User: The target is an ABM domain-containing protein.

Target sequence: MFVLVPLCDVPSREKSDRLLELIARIAPFTARSEPECRAYAWFRNAEDTDAVPGHWVRGIEVYETQEANRETHRAGEAYREFRAAVAAEGLLNGYPDMRFWRATGVGFLTRAPINMMADREATKNQYIIVQDLSPKQGAKSKVLDTLGSVVNSVESVSSVGSFWVLERENKEDGDDVIVFARFDCKNSYEAFMATDAGQTWKTVGDLCQAALTTTWTEAGIGFLGR

Starting binder: MAEKLVKGFSWPVRLAILDLKHKGDEKSKKFLEELEKLAKKYVEKGETKEALKEVLKELKKAYKKIFGSDYLASAVKESIKFIE

The two are predicted to dock like this:
Amino acid sequence: MFVLVPLCDVPSREKSDRLLELIARIAPFTARSEPECRAYAWFRNAEDTDAVPGHWVRGIEVYETQEANRETHRAGEAYREFRAAVAAEGLLNGYPDMRFWRATGVGFLTRAPINMMADREATKNQYIIVQDLSPKQGAKSKVLDTLGSVVNSVESVSSVGSFWVLERENKEDGDDVIVFARFDCKNSYEAFMATDAGQTWKTVGDLCQAALTTTWTEAGIGFLGR
Amino acid sequence: MAEKLVKGFSWPVRLAILDLKHKGDEKSKKFLEELEKLAKKYVEKGETKEALKEVLKELKKAYKKIFGSDYLASAVKESIKFIE
């Protein structure tokens, strides 16, 4: 499995809306016609901070092979229209974060397949956490162990639809870790963070040289799992 | 300003800067001040690829001085290759 967790520097709210409109045209085609794409979902920023402005957007994409992204997904008509519009309308400030990730074996992408495009009532309040972690030298295994303890508690918490721990696809590129977590609503996330498991999750930052947590809202775009 | 400079960096360096902005502690603020000084130097040197590479090397040194860590070394090396 080859995973992208794109972070897009978008210049304004209006351009963020336009970008997501174009992506919303891609997502149905990918769902119907790209069986090697196991997830394709895009989100709005839930916050507006100096570090990560509110008009930045983020996604998650999961492919069986790198070719399923580089050749099949990028060959689609809606994708090519999206790329043309990005260039012509200045929708991005430089390249998004397009590094490849892979599953560490800790956690899960989704409990069951979910389609944000079709299942609006079930999905409209979803609250997404993406955590970018850089473990201190020699601390990656302890980070994974600590997240494994959190995942053990998460398995019985039905309000958590995703809690997935990713590492660089090529280990030689670094020890970076991403956590992709999905709650049925913001209140569920806040309640979880108050539990012992949520407090354990907070301790991961003490093992890291850098730890950036960003929060995102569901935008009706895409699907997780098949 | 530093925003224009940062767009020339690879994402591992950019994410490190975003994390420091988010933390906002004394050491992070000190590093971000150094980044602003380097951004001014970058402009003074004509915003060339060579100036950008020099800034990245100085950024790695500033990080080590402030945090006592070679954390940025690999990310800076990758960013220098990205410029070329």

All structures and binding effects here come from computation, not measurement.

What does P12L do to the starting binder, our first reference?

Model: Binder P12, in helix 2, rests against target R99. Predicted affinity falls sharply with leucine, and the mutant has no reliable placement on the target. Proline's compact shape or rigid backbone may matter here.

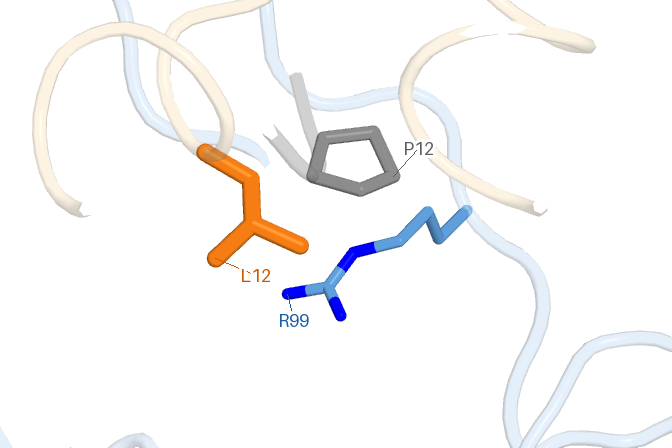
P12L beside target R99, with the old side chain gray, the new one orange and target residues blue. Throughout, dashed lines are the polar contacts of just the one model drawn; the text goes by what most predictions agree on, which may be fewer bonds.

User: What about W11E+H22V?

Model: In helix 2, binder W11 lies against target L7, W56, P96 and D97 and hydrogen-bonds to the backbone of Y95 and P96. Binder H22 touches target L212. The pair is predicted to be very harmful, leaving no dependable complex. Losing tryptophan's broad ring is a plausible cause, though the replacements are not separated.

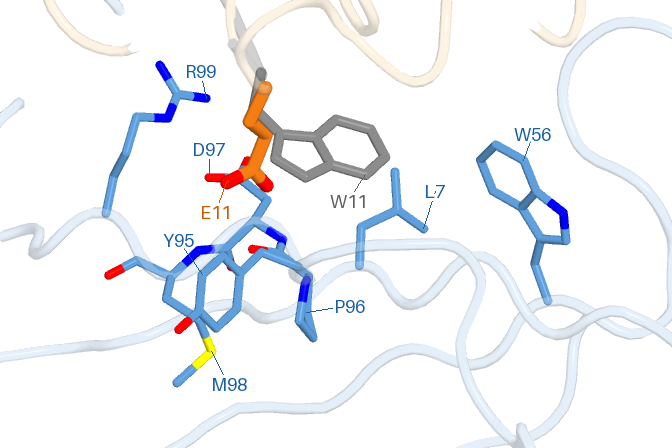
W11E overlaid on the reference pose, near target L7, W56, P96 and D97.

User: And W11R+D19Q?

Model: Along with W11, this changes binder D19, which touches target A210 and hydrogen-bonds to the A211 backbone. The mutant scores far below the reference, with its position unresolved. Arginine probably cannot reproduce tryptophan's flat packing, but D19Q may contribute.

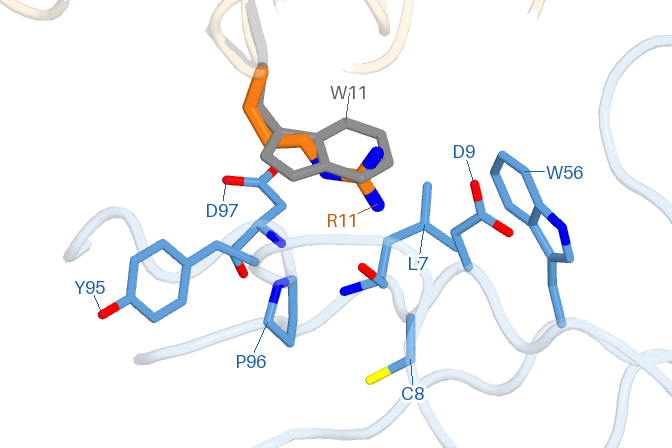
W11R overlaid on the reference pose, near target L7, D9, W56 and P96.

User: How does Y63F+F82Y fare?

Model: Binder Y63, in helix 4, hydrogen-bonds to target Q209, while binder F82, in helix 5, grazes target Y95. Predicted binding is greatly reduced, and no clear arrangement emerges. One hydroxyl is removed and another added, and either could be responsible.

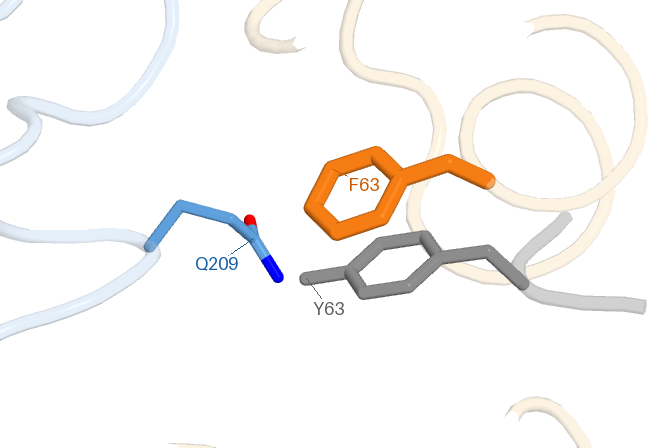
Y63F beside target Q209.

User: What happens with R14L+Y71M?

Model: Binder R14, in helix 2, forms a salt bridge with target D9. The binder's loop residue Y71 hydrogen-bonds to target S134 and also touches Q209 and A210. The pair is predicted to be severely damaging. Its contacts are uncertain, but neither new side chain can supply those polar bonds, which may explain the loss.

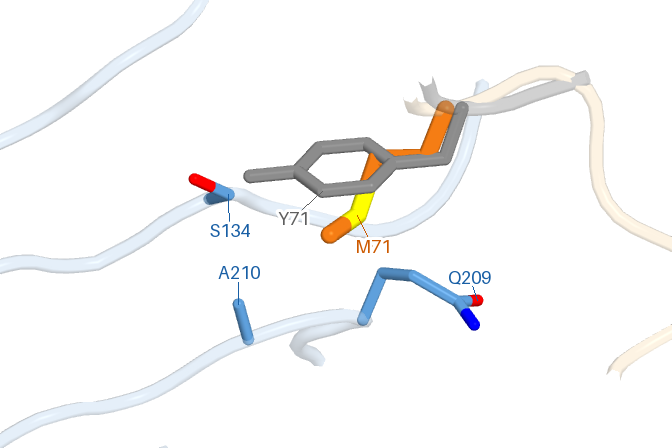
Y71M overlaid on the reference pose, near target S134, Q209 and A210.

User: And W11G+D19L?

Model: Binder W11 covers the patch around target W56, and binder D19 meets the target strand at A210 and A211. This mutant scores below the reference and lacks a trustworthy placement. Glycine probably leaves the patch uncovered and loosens the helix, while leucine cannot make aspartate's hydrogen bond.

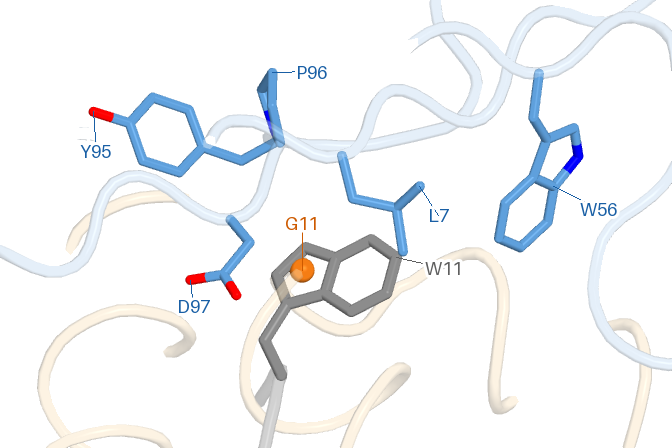
W11G among target L7, W56, Y95, P96 and D97.

User: What does P12H do?

Model: It replaces the proline touching target R99. Predicted affinity falls steeply, with no convincing bound structure. Since leucine and histidine both do poorly, the position may need proline's small, rigid ring.

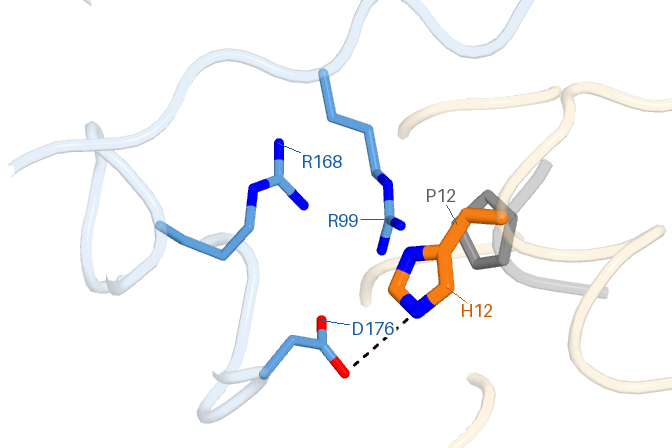
P12H with target R99, R168 and D176.

User: How about K21R+S69A?

Model: Binder K21, in helix 2, leans on target A51, and the binder's loop residue S69 only brushes target Q209. Predicted binding is reduced and the placement becomes uncertain. The contacts do not explain why such mild replacements matter.

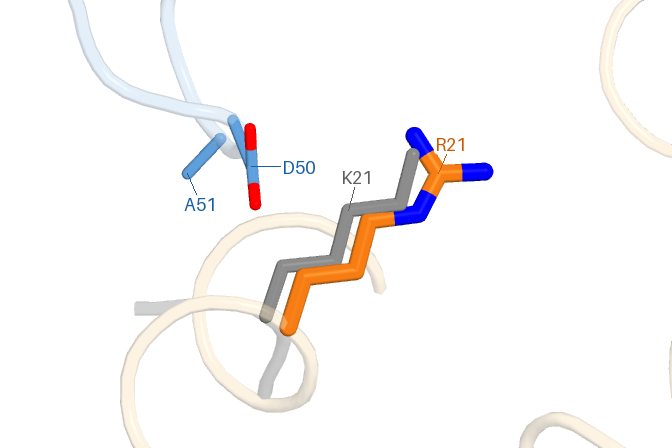
K21R beside target D50 and A51.

User: And L18F?

Model: Binder L18, in helix 2, nestles against target A51, W56 and L212. Phenylalanine is predicted to be harmful. No reliable complex is modelled, perhaps because the ring is too bulky for this nonpolar site.

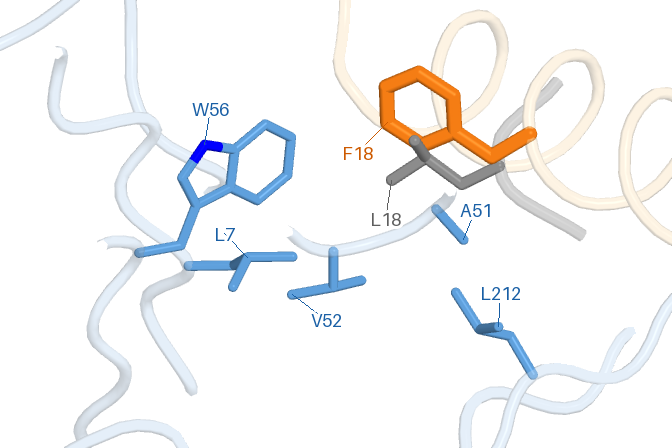
L18F among target L7, A51, V52, W56 and L212.

User: What about K7R?

Model: Binder K7, in helix 1, touches target N93. Predicted affinity rises greatly, making this mutant the reference. R7 keeps that contact and adds a salt bridge to target D9. The charge is the same, so arginine's longer reach and forked tip probably account for the gain.

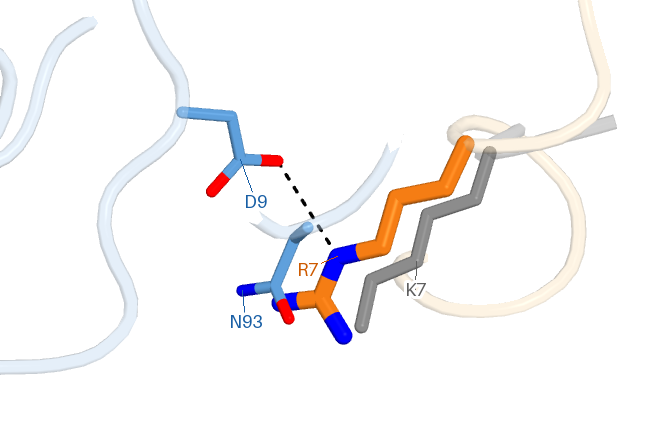
K7R with target D9 and N93.

User: How does R7L+R14H compare with that reference?

Model: Both binder arginines pair with target D9, and R7 also touches target N93. The mutant scores far below it, without a well-defined complex. Leucine is uncharged and histidine mostly neutral, so target D9 probably loses its positive partners.

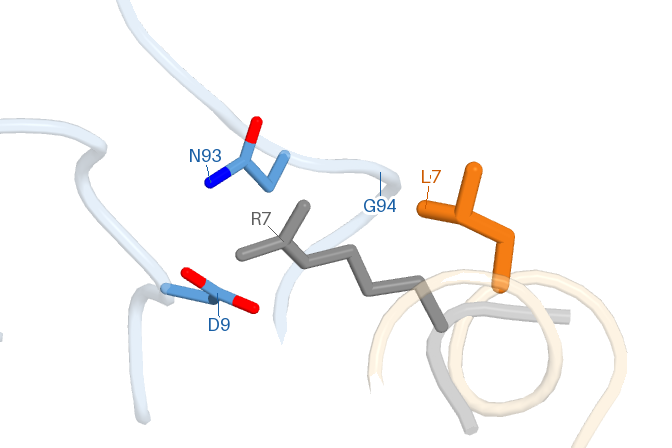
R7L overlaid on the reference pose, near target D9, N93 and G94.

User: What happens with L15G?

Model: Binder L15, in helix 2, sits against target D132. Glycine is predicted to be highly damaging, and the binder cannot be placed with confidence. Removing the side chain may both leave a gap and destabilize the helix.

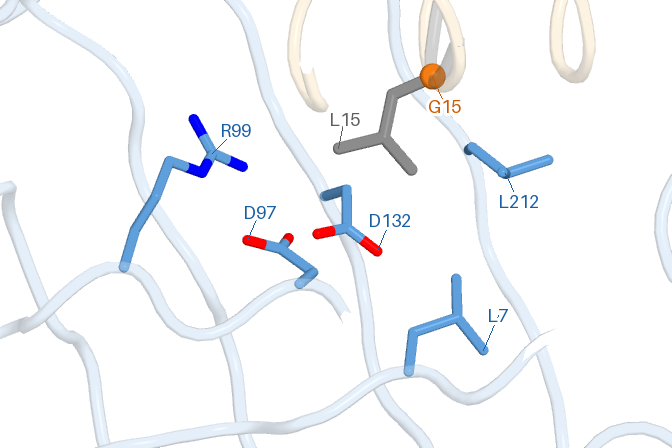
L15G overlaid on the reference pose, near target L7, D97, R99, D132 and L212.

User: And Y63F alone?

Model: Binder Y63 hydrogen-bonds to target Q209. Predicted binding is reduced by the replacement. Phenylalanine makes only glancing contact with that glutamine, suggesting that the hydroxyl is what makes tyrosine useful here.

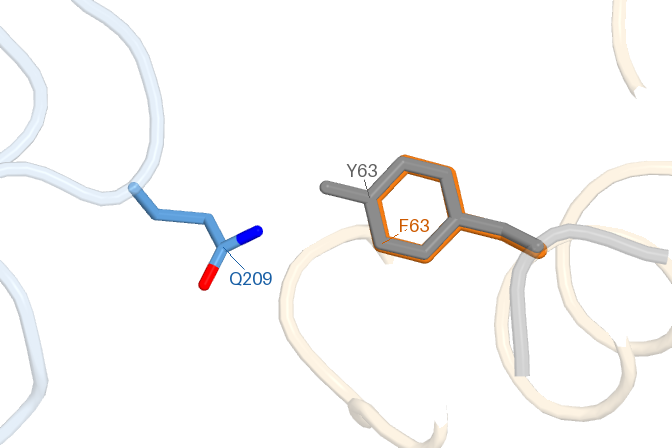
Y63F next to target Q209.

User: What does D19Y do?

Model: Binder D19, in helix 2, touches target A210 and bonds to the A211 backbone. Tyrosine is predicted to be helpful and joins K7R in the reference. It lies against both target alanines, although that hydrogen bond disappears, as does one from binder K23 to the target Q209 backbone. Covering these small residues with a broad ring may outweigh the lost bonds.

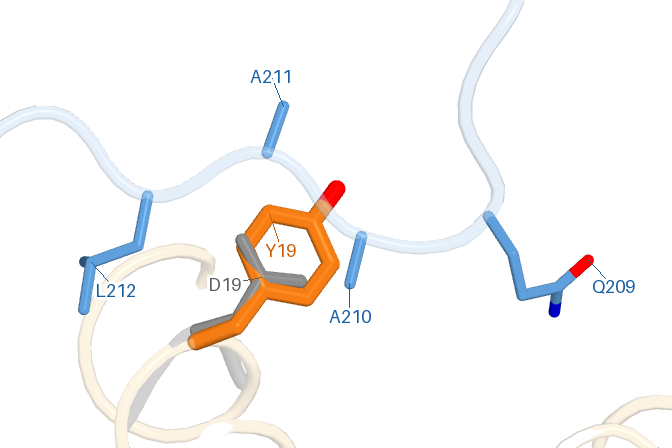
D19Y along target Q209, A210, A211 and L212.

User: How about K57E?

Model: Binder K57, in helix 4, has no lasting contact with the target. Predicted binding is essentially unchanged, and the reference keeps lysine. Glutamate makes no persistent contact either, which is probably why the charge reversal is tolerated.

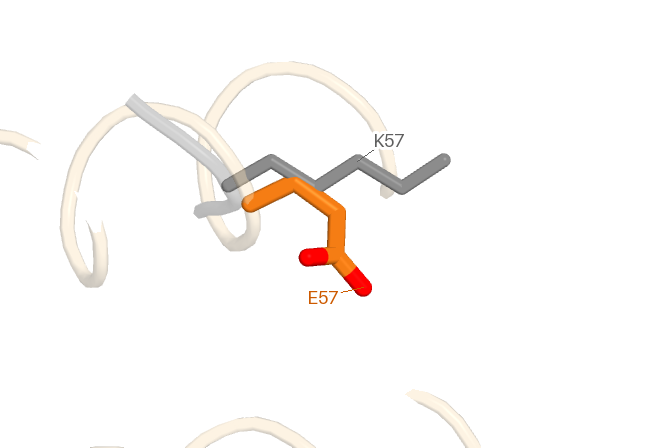
K57E, with no target residue near enough to draw.

User: And Y19L?

Model: Binder Y19 covers target A210 and A211. With leucine, predicted affinity falls sharply. L19 touches both plus target L212, but contacts shift elsewhere. Binder R14 gains a hydrogen bond to the target N93 backbone, and binder S69 gains one to target Q209. Meanwhile, binder L18 and K21 lose target L212 and A51, respectively, and binder E78 approaches the similarly negative target D173. Leucine may seat the binder less favorably than the flat ring does.

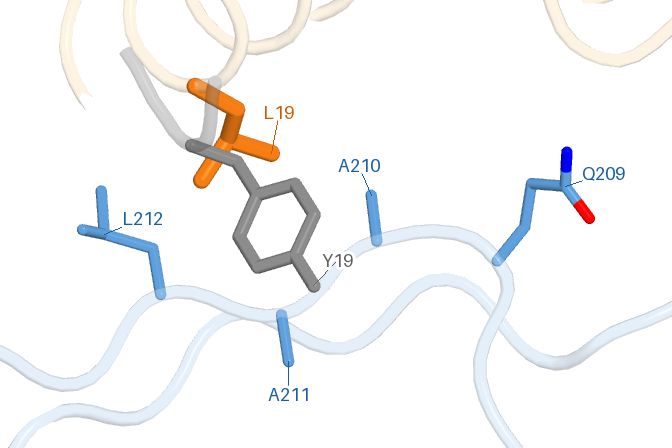
Y19L along target Q209, A210, A211 and L212.

User: What happens with L18I+A75K?

Model: In the reference, binder L18 touches target W56 and L212, while binder A75, in helix 5, has no consistent partner. The pair is predicted to be advantageous and is carried forward. I18 keeps both contacts and reaches target A51, and K75 forms a salt bridge with target D176, although binder E78 comes near target D173. Better nonpolar fit, the new charge pair or both could explain the gain.

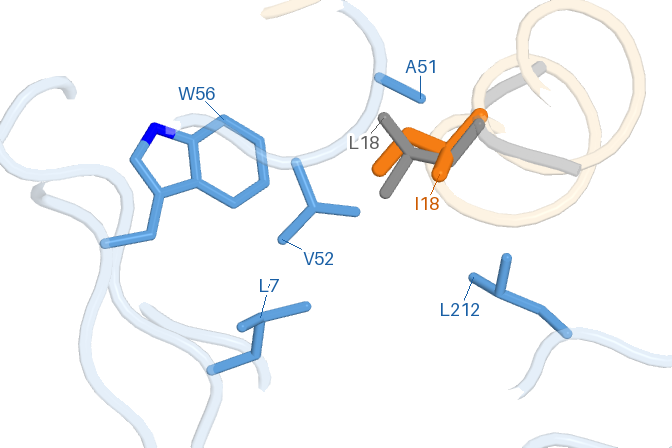
L18I among target L7, A51, V52, W56 and L212.

User: Which design is best overall?

Model: K7R+L18I+D19Y+A75K, which scores far above the start and has a confidently predicted interface.

Final sequence: MAEKLVRGFSWPVRLAIIYLKHKGDEKSKKFLEELEKLAKKYVEKGETKEALKEVLKELKKAYKKIFGSDYLASKVKESIKFIE

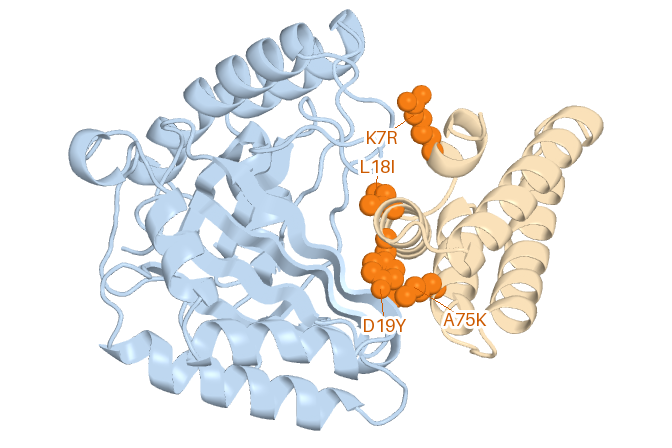
The final complex, with the target pale blue, the binder pale orange and the side chains changed by K7R+L18I+D19Y+A75K as orange spheres.

User: What does this target want from a binder?

Model: The predictions favor an interface centered on binder helix 2. It carries proline at 12 against target R99, leucine at 15 against target D132, a branched aliphatic residue at 18 against target W56 and L212, and tyrosine at 19 over target A210 and A211. Around it, they favor arginine at 7 for target D9 and a tyrosine hydroxyl at 63 for target Q209.

Paired replacements give less direct support for binder W11 on the target's W56 and P96 patch, and for binder R14, Y71 and K75 facing target D9, S134 and D176, respectively.

The predictions argue against replacing binder W11 or P12, putting glycine at 15, phenylalanine at 18 or 63, or leucine at 19, and removing the positive charges that face target D9.